# An antibody Fv against a Cohnella adhesin

The starting design is an antibody Fv that sits against an adhesin from Cohnella, reaching across a helix and the strands beside it. All structures and binding effects described here come from computational prediction, and none has been measured.

Target sequence, which may be one domain of the adhesin: MKISDEAKVILTSALAENDCDCLRVISEAYCCGPELSFELNKRQAHDTATTINGIVVVMDAQTTSKAENITITTNDVGELVMEDAGPSCCS

Starting design: VH: QVQLVQSGAEVKKPGASVKVSCKASGYNFETYVHTWVRQAPGQGLEWMGWIIQLFDITNYAQRLQGRVTMTTDTSTSTAYMELRSLRSDDTAVYYCARRALYSFRGSTYGLDPWGQGTLVTVSS VL: DIQMTQSPSSLSASVGDRVTITCRASQSIGNNLNWYQQKPGKAPKLLISAGNILQSGVPSRFSGSGSGTDFTLTISSLQPDDFATYYCQQDDLYRETFGQGTKLEIK

Co-folded model of the target and the binder:
């Protein structure tokens, strides 16, 4: 997983303003590759955390493998998006 | 505390320009979207456009293209909206409002907070 | 631009009534819909975001439902403080458009 410098600026502000200290990545059921979502959270004692471009990220081992090729970045209107560099499973 | 404070009421003649200021406090100004909305007397809300200072991006309502300019001054945490070539139907209360640049789990935050509004009257 | 159509344009109701206001988008907007309350002479106030997320400080008698094109704001038991005009707003496709408003009058 990667986090762009642009996304880092937004995430750092969002975490501080919401009294949170980590980004939690959650995997969902999917038909055409990983369905990942994100939350602003407070770290729990059982969490496995990694620091990516200065952002503390929490995800389980299952989610870690699914997020390997994901970049959190900004789109052409500055909104946070998740980009997948892996091969597409849908046509 | 998070707030937006706008400049005072203005009276303008047709053909003039107006520039309304919106001073932000209590949050990291550059990581938010600043949106302008106007309301003519007795009418509904009309979206005018927004500016994202962090990425130097603007987006204007199509019917205002060419007449509106939105800018920011980060050193003063202030957003500006300038409307040129004023007409009598530009008489309205002009609001600034804030929106976040992120949505988690597919949700988008709405406009919060709003400035108090600035009455601009365009008359002969 | 996505058109937002509110219904009704105005209504009158009594304290204690259950009130519903509907909003229809001209195309699917997922859950990217917000509700605002505006009292005379005041700026709008965000009530509900993302179709159904109640904002801090908003009374629990307010609720939102719907997704896609059809959305509803409900006031379960109308109070005198709820006299206002209500607006829906979509923020899908990063363009923001408002419904025409619904004026709620208390009998």
């Amino acid at each position: 997983m990667k986090i762009s410098d642009e996304a880092k600026v937004i995430l750092t502000s969002a975490l501080a303003e919401n009294d949170c200290d980590c980004l939690r990545v959650i995997s969902e059921a999917y038909c055409c590759g990983p369905e990942l979502s994100f939350e602003l959270n407070k770290r729990q004692a059982h969490d496995t955390a990694t620091t990516i471009n200065g952002i503390v990220v929490v995800m389980d081992a299952q989610t870690t493998s699914k997020a390997e090729n994901i970049t959190i970045t900004t789109n052409d209107v500055g909104e946070l998006v998740m980009e997948d560099a892996g091969p597409s499973c849908c046509s | 505390q998070v707030q937006l404070v706008q400049s005072g009421a203005e009276v303008k003649k047709p053909g003039a320009s107006v520039k309304v200021s919106c001073k932000a406090s209590g949050y990291n100004f550059e990581t938010y979207v600043h949106t302008w909305v106007r309301q003519a007397p007795g009418q509904g809300l009309e979206w005018m456009g927004w500016i994202i200072q962090l990425f130097d991006i603007t987006n204007y309502a199509q019917r205002l293209q060419g007449r509106v300019t939105m800018t920011t001054d980060t050193s003063t945490s202030t957003a500006y909206m300038e409307l040129r070539s004023l007409r009598s139907d530009d008489t309205a209360v002009y609001y600034c409002a804030r929106r976040a640049l992120y949505s988690f789990r597919g949700s988008t935050y709405g406009l919060d907070p709003w400035g108090q509004g600035t009455l601009v009257t365009v008359s002969s | 631009d996505i058109q937002m159509t509110q219904s009704p344009s105005s209504l009158s109701a009594s304290v204690g009534d259950r009130v519903t206001i509907t909003c229809r988008a001209s195309q699917s907007i997922g859950n990217n819909l917000n509700w605002y309350q505006q009292k005379p002479g005041k700026a709008p106030k965000l009530l509900i975001s993302a179709g159904n997320i109640l904002q801090s400080g908003v009374p629990s008698r307010f609720s939102g439902s719907g997704s896609g094109t059809d959305f509803t704001l409900t006031i379960s038991s109308l109070q005198p403080d709820d006299f206002a005009t209500y607006y829906c707003q979509q923020d899908d496709l990063y363009r923001e458009t408002f419904g025409q408003g619904t004026k709620l009058e208390i009998k």

Numbering runs sequentially along each chain and follows no antibody scheme. Binder residues carry the label VH or VL, and unlabelled residues belong to the target.

CDR-H1 lies along the helix, where VH T31 hydrogen-bonds to S13, and VH N28 and VH Y32 to E17. In CDR-H2, VH L54 rests on V9, while VH F55 lies against E6, I10, T74 and G78. VH W50 and VL Y94 meet V77 in a target loop.

CDR-H3 spans helix and strands. VH L101, VH Y102 and VH F104 cover a nonpolar surface that includes I10, A14, F38, L40 and L80. Beside them, VH R99 forms a salt bridge with E79, and VH R105 with E39.

## CDR-H3 and CDR-L3 at the strands and loop

Candidate 1 combines VH R105->H with VL Y94->K and is predicted to improve binding. The arginine's salt bridge with E39 gives way to a histidine that lies against N18 and L40 and hydrogen-bonds to the L40 backbone. The lysine, whose side chain is largely hydrocarbon, keeps the tyrosine's contact with V77. Neither swap is tested alone, so the gain belongs to the pair, and this candidate becomes the running best.

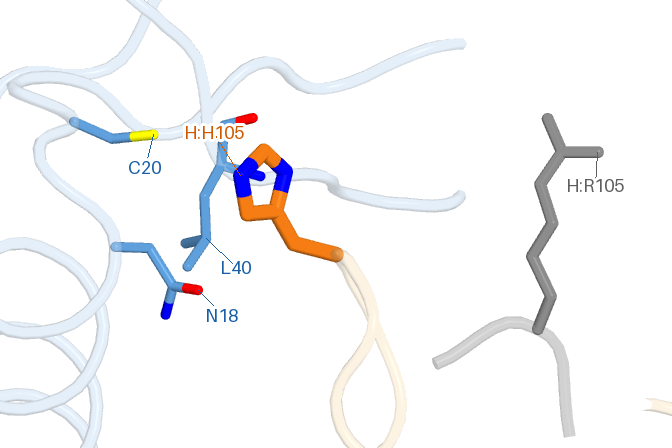
VH R105->H near N18, C20 and L40, with the old side chain gray, the new one orange and target residues blue. Dashes in these pictures mark polar contacts in a single prediction; the text goes by what most predictions agree on, which may be fewer bonds.

Candidate 2 makes VH L101->R and VL K94->Y, which together are predicted to impair binding severely. In the running best, VH L101 fits against I10 and G78 and makes a backbone-to-backbone hydrogen bond with L80, while VL K94 touches V77. The variant cannot be placed reliably on the target. Since the VL swap only restores the starting residue, suspicion falls on the arginine. Neither swap is kept.

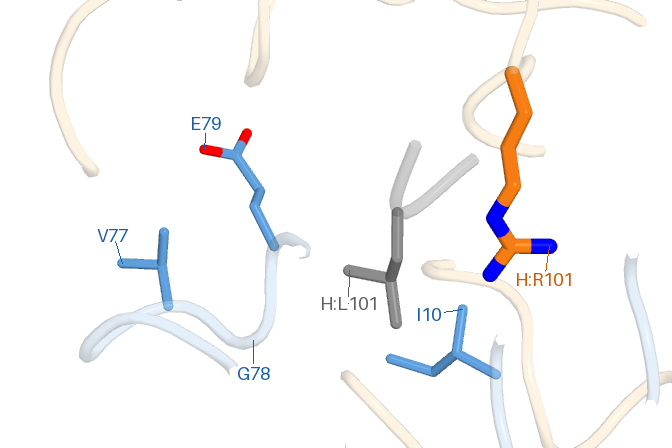
VH L101->R, shown with I10, V77, G78 and E79.

## The helix and the neighbouring nonpolar surface

With the single swap VH N28->W, candidate 3 is predicted to impair binding greatly. At this stage the asparagine hydrogen-bonds to S13, rests against it and has a backbone hydrogen bond with E17. No dependable pose emerges for the tryptophan. Trading a small, engaged polar group for a bulky ring may disturb this particular arrangement, though the contacts leave the size of the loss unexplained. The swap is dropped.

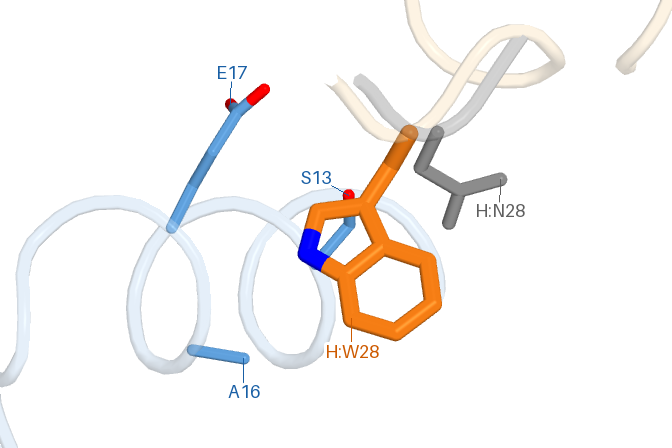
VH N28->W beside S13, A16 and E17.

Candidate 4 pairs VH L54->K with VL L93->M and is predicted to impair binding. The leucines previously touched V9 and I10 (VH L54) and V77 and E79 (VL L93). Now the Fv sits differently. VH K54 forms a salt bridge with D84, touches S88 and hydrogen-bonds to the backbones of G86 and C89, while VL M93 meets P34. These new contacts apparently do not make up for leaving the earlier pose, and the running best stands.

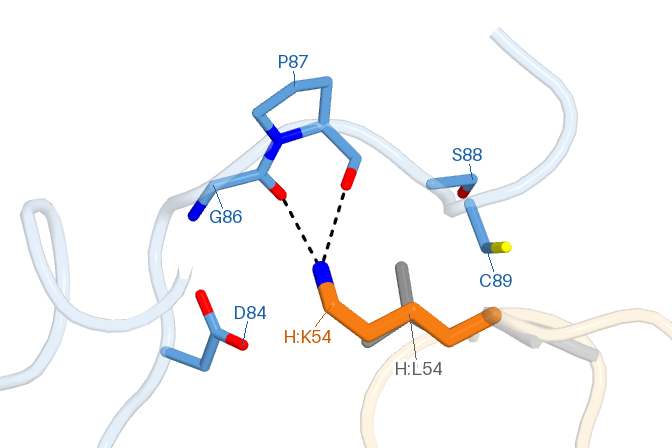
VH L54->K, shown with D84, G86, P87, S88 and C89.

In candidate 5, VH N28->S, VH L54->P, VH F55->M and VH F104->G are together predicted to impair binding sharply. The first three positions all touch the helix, and VH F104 covers F38, L40 and L80. The variant's placement is too uncertain to supply new contacts. Glycine removes an entire nonpolar side chain and proline restricts the backbone, so there are several plausible causes. None of these swaps carries forward.

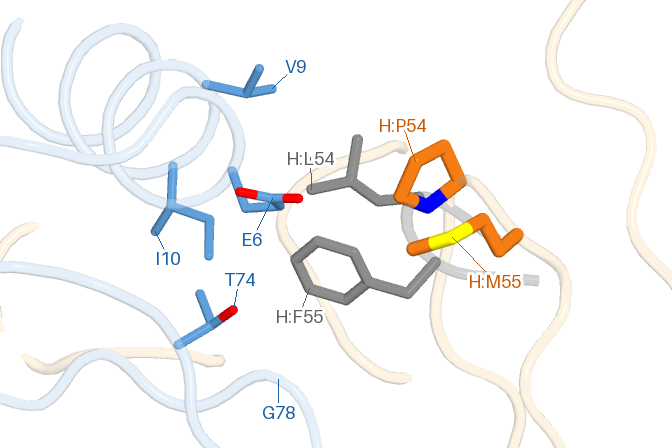
VH F55->M and VH L54->P with E6, V9, I10, T74 and G78.

Candidate 6 changes only VH Y102->G, and this is predicted to impair binding strongly. The tyrosine links I10 and A14 on the helix with L80 on a strand, and without it the Fv finds no well-defined position. Its ring probably fills the space between these nonpolar side chains, although glycine may also loosen CDR-H3. The tyrosine stays.

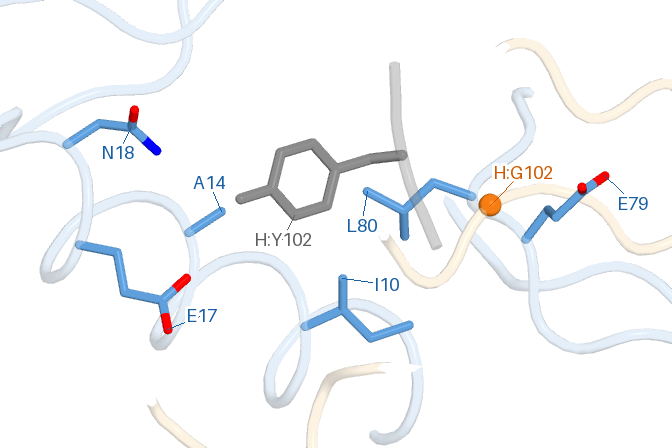
VH Y102->G among I10, A14, E17, N18, E79 and L80.

Candidate 7 carries VH Y27->S, VH L54->A, VH R99->W and VH F104->G, a set predicted to impair binding severely. VH Y27 only grazes E17, but the other swaps shorten the side chain on V9 and I10, remove the charge paired with E79 and delete the ring over F38, L40 and L80. With no trustworthy pose and several simultaneous changes, the loss cannot be apportioned. The running best is unchanged.

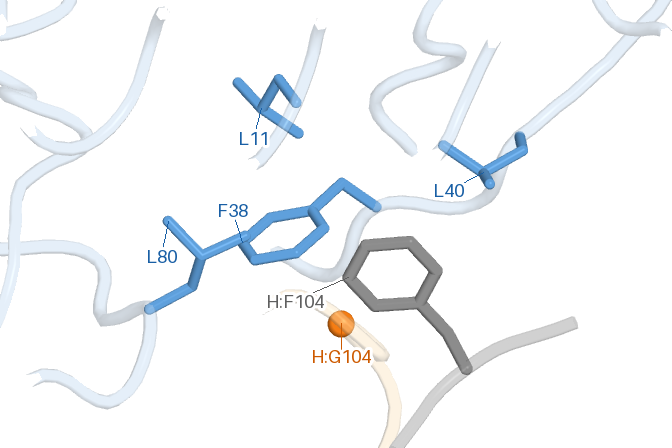
VH F104->G, shown with L11, F38, L40 and L80.

The swaps of candidate 8, VH Y32->K, VH L54->P, VH F104->Y and VL L93->Y, are predicted to impair binding greatly. They alter the hydrogen-bond partner of E17, the leucine on V9 and I10, the ring over the strands and the leucine on V77 and E79. Lysine could in principle pair with E17, but no reliable structure shows it doing so. The hydroxyl of VH Y104 may also be costly to bury among nonpolar residues. The whole set is discarded.

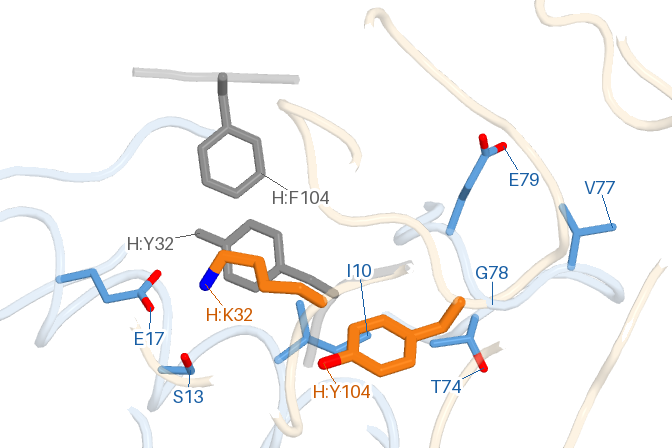
VH F104->Y and VH Y32->K, drawn with target residues including I10, S13, E17, V77 and E79.

## CDR-H3 between helix and strands

Candidate 9 makes VH L101->R alone and is predicted to impair binding severely. The leucine's fit against I10 and G78 is again replaced by an unresolved pose, so this swap is sufficient for a loss like that of candidate 2. A long, charged side chain probably suits this nonpolar spot poorly and may disrupt the backbone pairing with L80, even with the acidic E79 nearby. The leucine is retained.

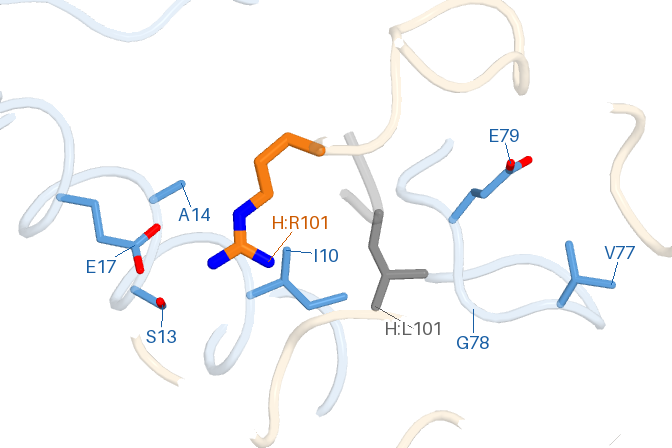
VH L101->R with I10, S13, A14, E17, V77, G78 and E79.

Candidate 10, VH S107->I, is predicted to improve binding. Neither the serine nor the isoleucine holds a consistent contact with the target here, so direct contacts do not explain the gain. A branched side chain might favor a useful shape of CDR-H3, but that is conjecture. The swap joins those of candidate 1 in the new running best.

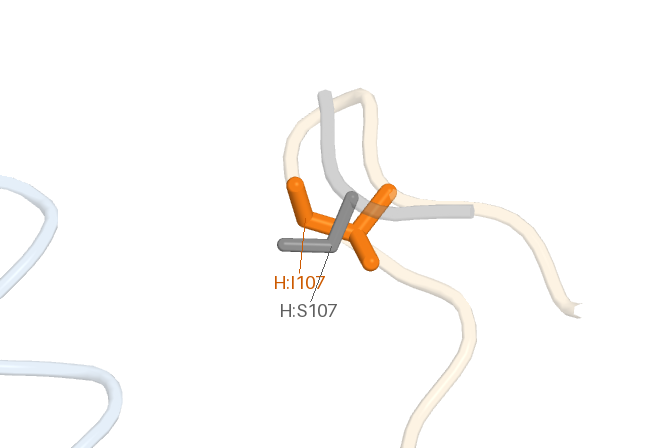
VH S107->I, with no target residue near enough to be drawn.

In candidate 11, VH F104->A is predicted to impair binding sharply. The phenylalanine spreads across F38, L40 and L80, whereas the alanine variant has no convincing placement. A methyl group presumably cannot cover that surface. This isolated swap also suggests that losing the ring contributes to the outcomes of candidates 5 and 7. The phenylalanine stays.

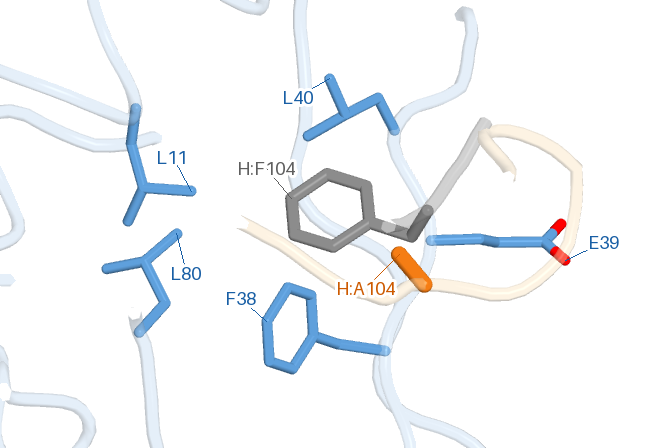
VH F104->A beside L11, F38, E39, L40 and L80.

Candidate 12 brings together VH I52->D, VH L101->V, VH Y102->R and VL L93->G, and is predicted to impair binding greatly. Beforehand, VH I52 just brushes V77, VH L101 touches I10, G78 and E79, VH Y102 covers A14 and L80, and VL L93 meets V77 and E79. No replacement contacts can be assigned with confidence. Adding charges while trimming nonpolar side chains probably weakens the central packing, though no single swap can be blamed. Candidate 10 remains the running best.

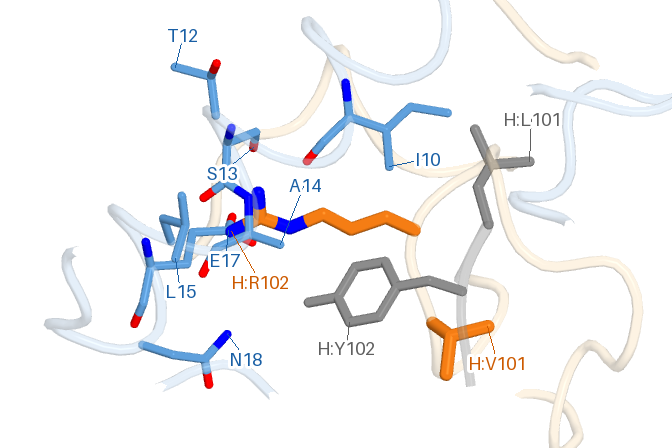
VH Y102->R and VH L101->V near helix residues including I10, S13, A14, E17 and N18.

## The strand edge and the rim of the interface

Candidate 13 introduces VH G106->N, which is predicted to improve binding. The glycine has no lasting contact, whereas the asparagine rests on E39 and hydrogen-bonds to the L40 backbone.

Its neighbours adjust as well. VH H105 gives up its own bond to that backbone and its contact with N18, and VH L101 leaves E79. Meanwhile VH I57 reaches V77, VH Y102 regains I10 and VH R98 forms a salt bridge with E17. The benefit may therefore come both from a polar group that suits exposed strand backbone and from a wider settling of the interface. This is now the running best.

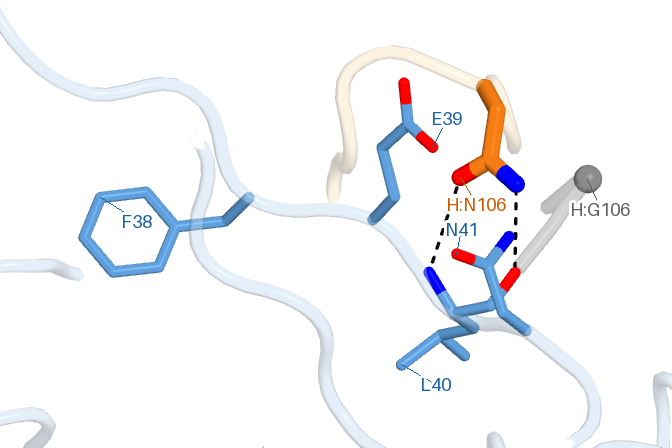
VH G106->N alongside F38, E39, L40 and N41.

Together, VH F55->N and VH H105->F in candidate 14 are predicted to impair binding strongly. VH F105 keeps the histidine's contacts with S37 and E39 and its backbone pairing with F38. VH N55, however, exchanges packing against E6, I10 and G78 for a hydrogen bond to the V77 backbone. Added contacts from VH L54 to I10 and from VH L101 to E79 do not offset the change. Losing the ring on the helix is the likelier cause, although the swaps are not separated, and neither is kept.

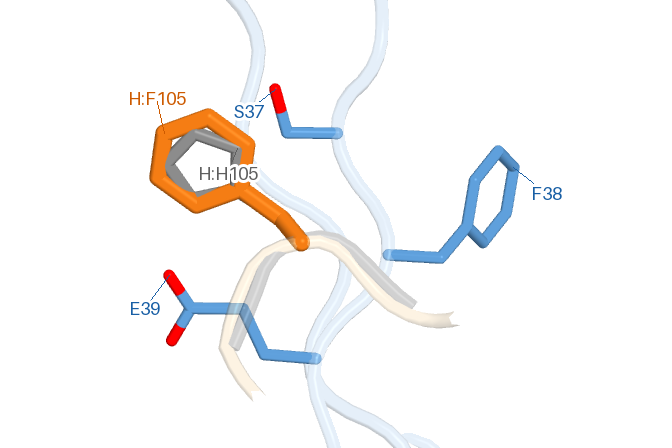
VH H105->F next to S37, F38 and E39.

Candidate 15 combines VH N28->W, VH I57->K, VH H105->R and VH Y109->S and is predicted to improve binding, making it the running best. VH W28 lies on T12 and S13, where the asparagine had come to make only glancing contact with S13. VH K57 keeps the isoleucine's contact with V77 and adds a hydrogen bond to the D76 backbone. VH R105 preserves the backbone pairing with F38, hydrogen-bonds to S37 and forms salt bridges with E28 and E39, a good chemical match for this acidic patch. VH S109 gives up the tyrosine's faint touch on E79.

No single swap can take the credit, but the set illustrates the role of context. The tryptophan that is costly in candidate 3 is accommodated here, perhaps because the asparagine it replaces has already lost its hydrogen bonds.

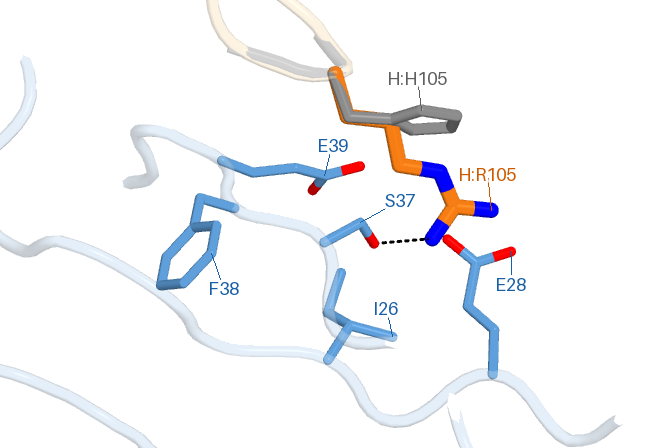
VH H105->R with I26, E28, S37, F38 and E39.

## The whole interface

Candidate 15 is the best design overall and is predicted to bind far better than the start. It differs from the start by VH N28->W, VH I57->K, VH G106->N, VH S107->I, VH Y109->S and VL Y94->K, with VH position 105 back at arginine.

Final design: VH: QVQLVQSGAEVKKPGASVKVSCKASGYWFETYVHTWVRQAPGQGLEWMGWIIQLFDKTNYAQRLQGRVTMTTDTSTSTAYMELRSLRSDDTAVYYCARRALYSFRNITSGLDPWGQGTLVTVSS VL: DIQMTQSPSSLSASVGDRVTITCRASQSIGNNLNWYQQKPGKAPKLLISAGNILQSGVPSRFSGSGSGTDFTLTISSLQPDDFATYYCQQDDLKRETFGQGTKLEIK

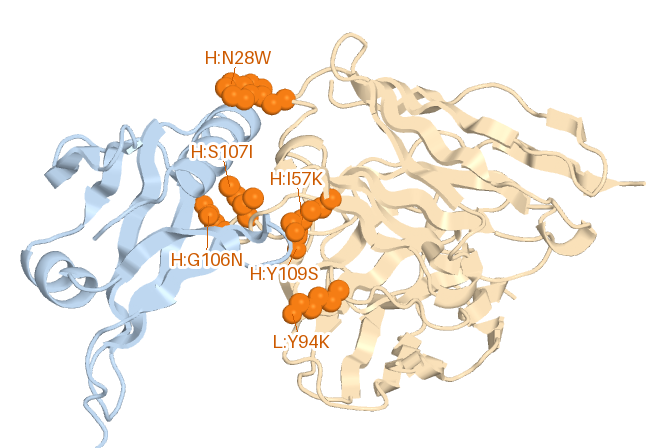
The final complex, with the target pale blue, the binder pale orange and side chains that differ from the start as orange spheres.

The predictions favor a binder that covers the target's nonpolar surface with large nonpolar side chains. Single swaps give the clearest support for VH L101 against I10, VH Y102 across I10, A14 and L80, and VH F104, which in the final design nestles among L11, L23, F38, L40, L80 and M82. An aromatic ring at VH position 55 also appears valuable, on less direct evidence. Single swaps further favor asparagine at VH position 106, bonded to the L40 backbone, and isoleucine at VH position 107, which ends up against N18 and L40.

Around this core, the favored design meets acidic residues with positive charges: VH R98 with E17, VH R99 with E79, VH R105 with E28 and E39, and VL K94 with D76. Their individual contributions are untested. It also keeps V77 covered and pairs CDR-H3 backbone with F38 and L80. The predictions argue against cutting the central aromatic residues down to glycine or alanine, putting arginine in place of the core leucine, or giving up packing on the helix in exchange for polar contacts elsewhere.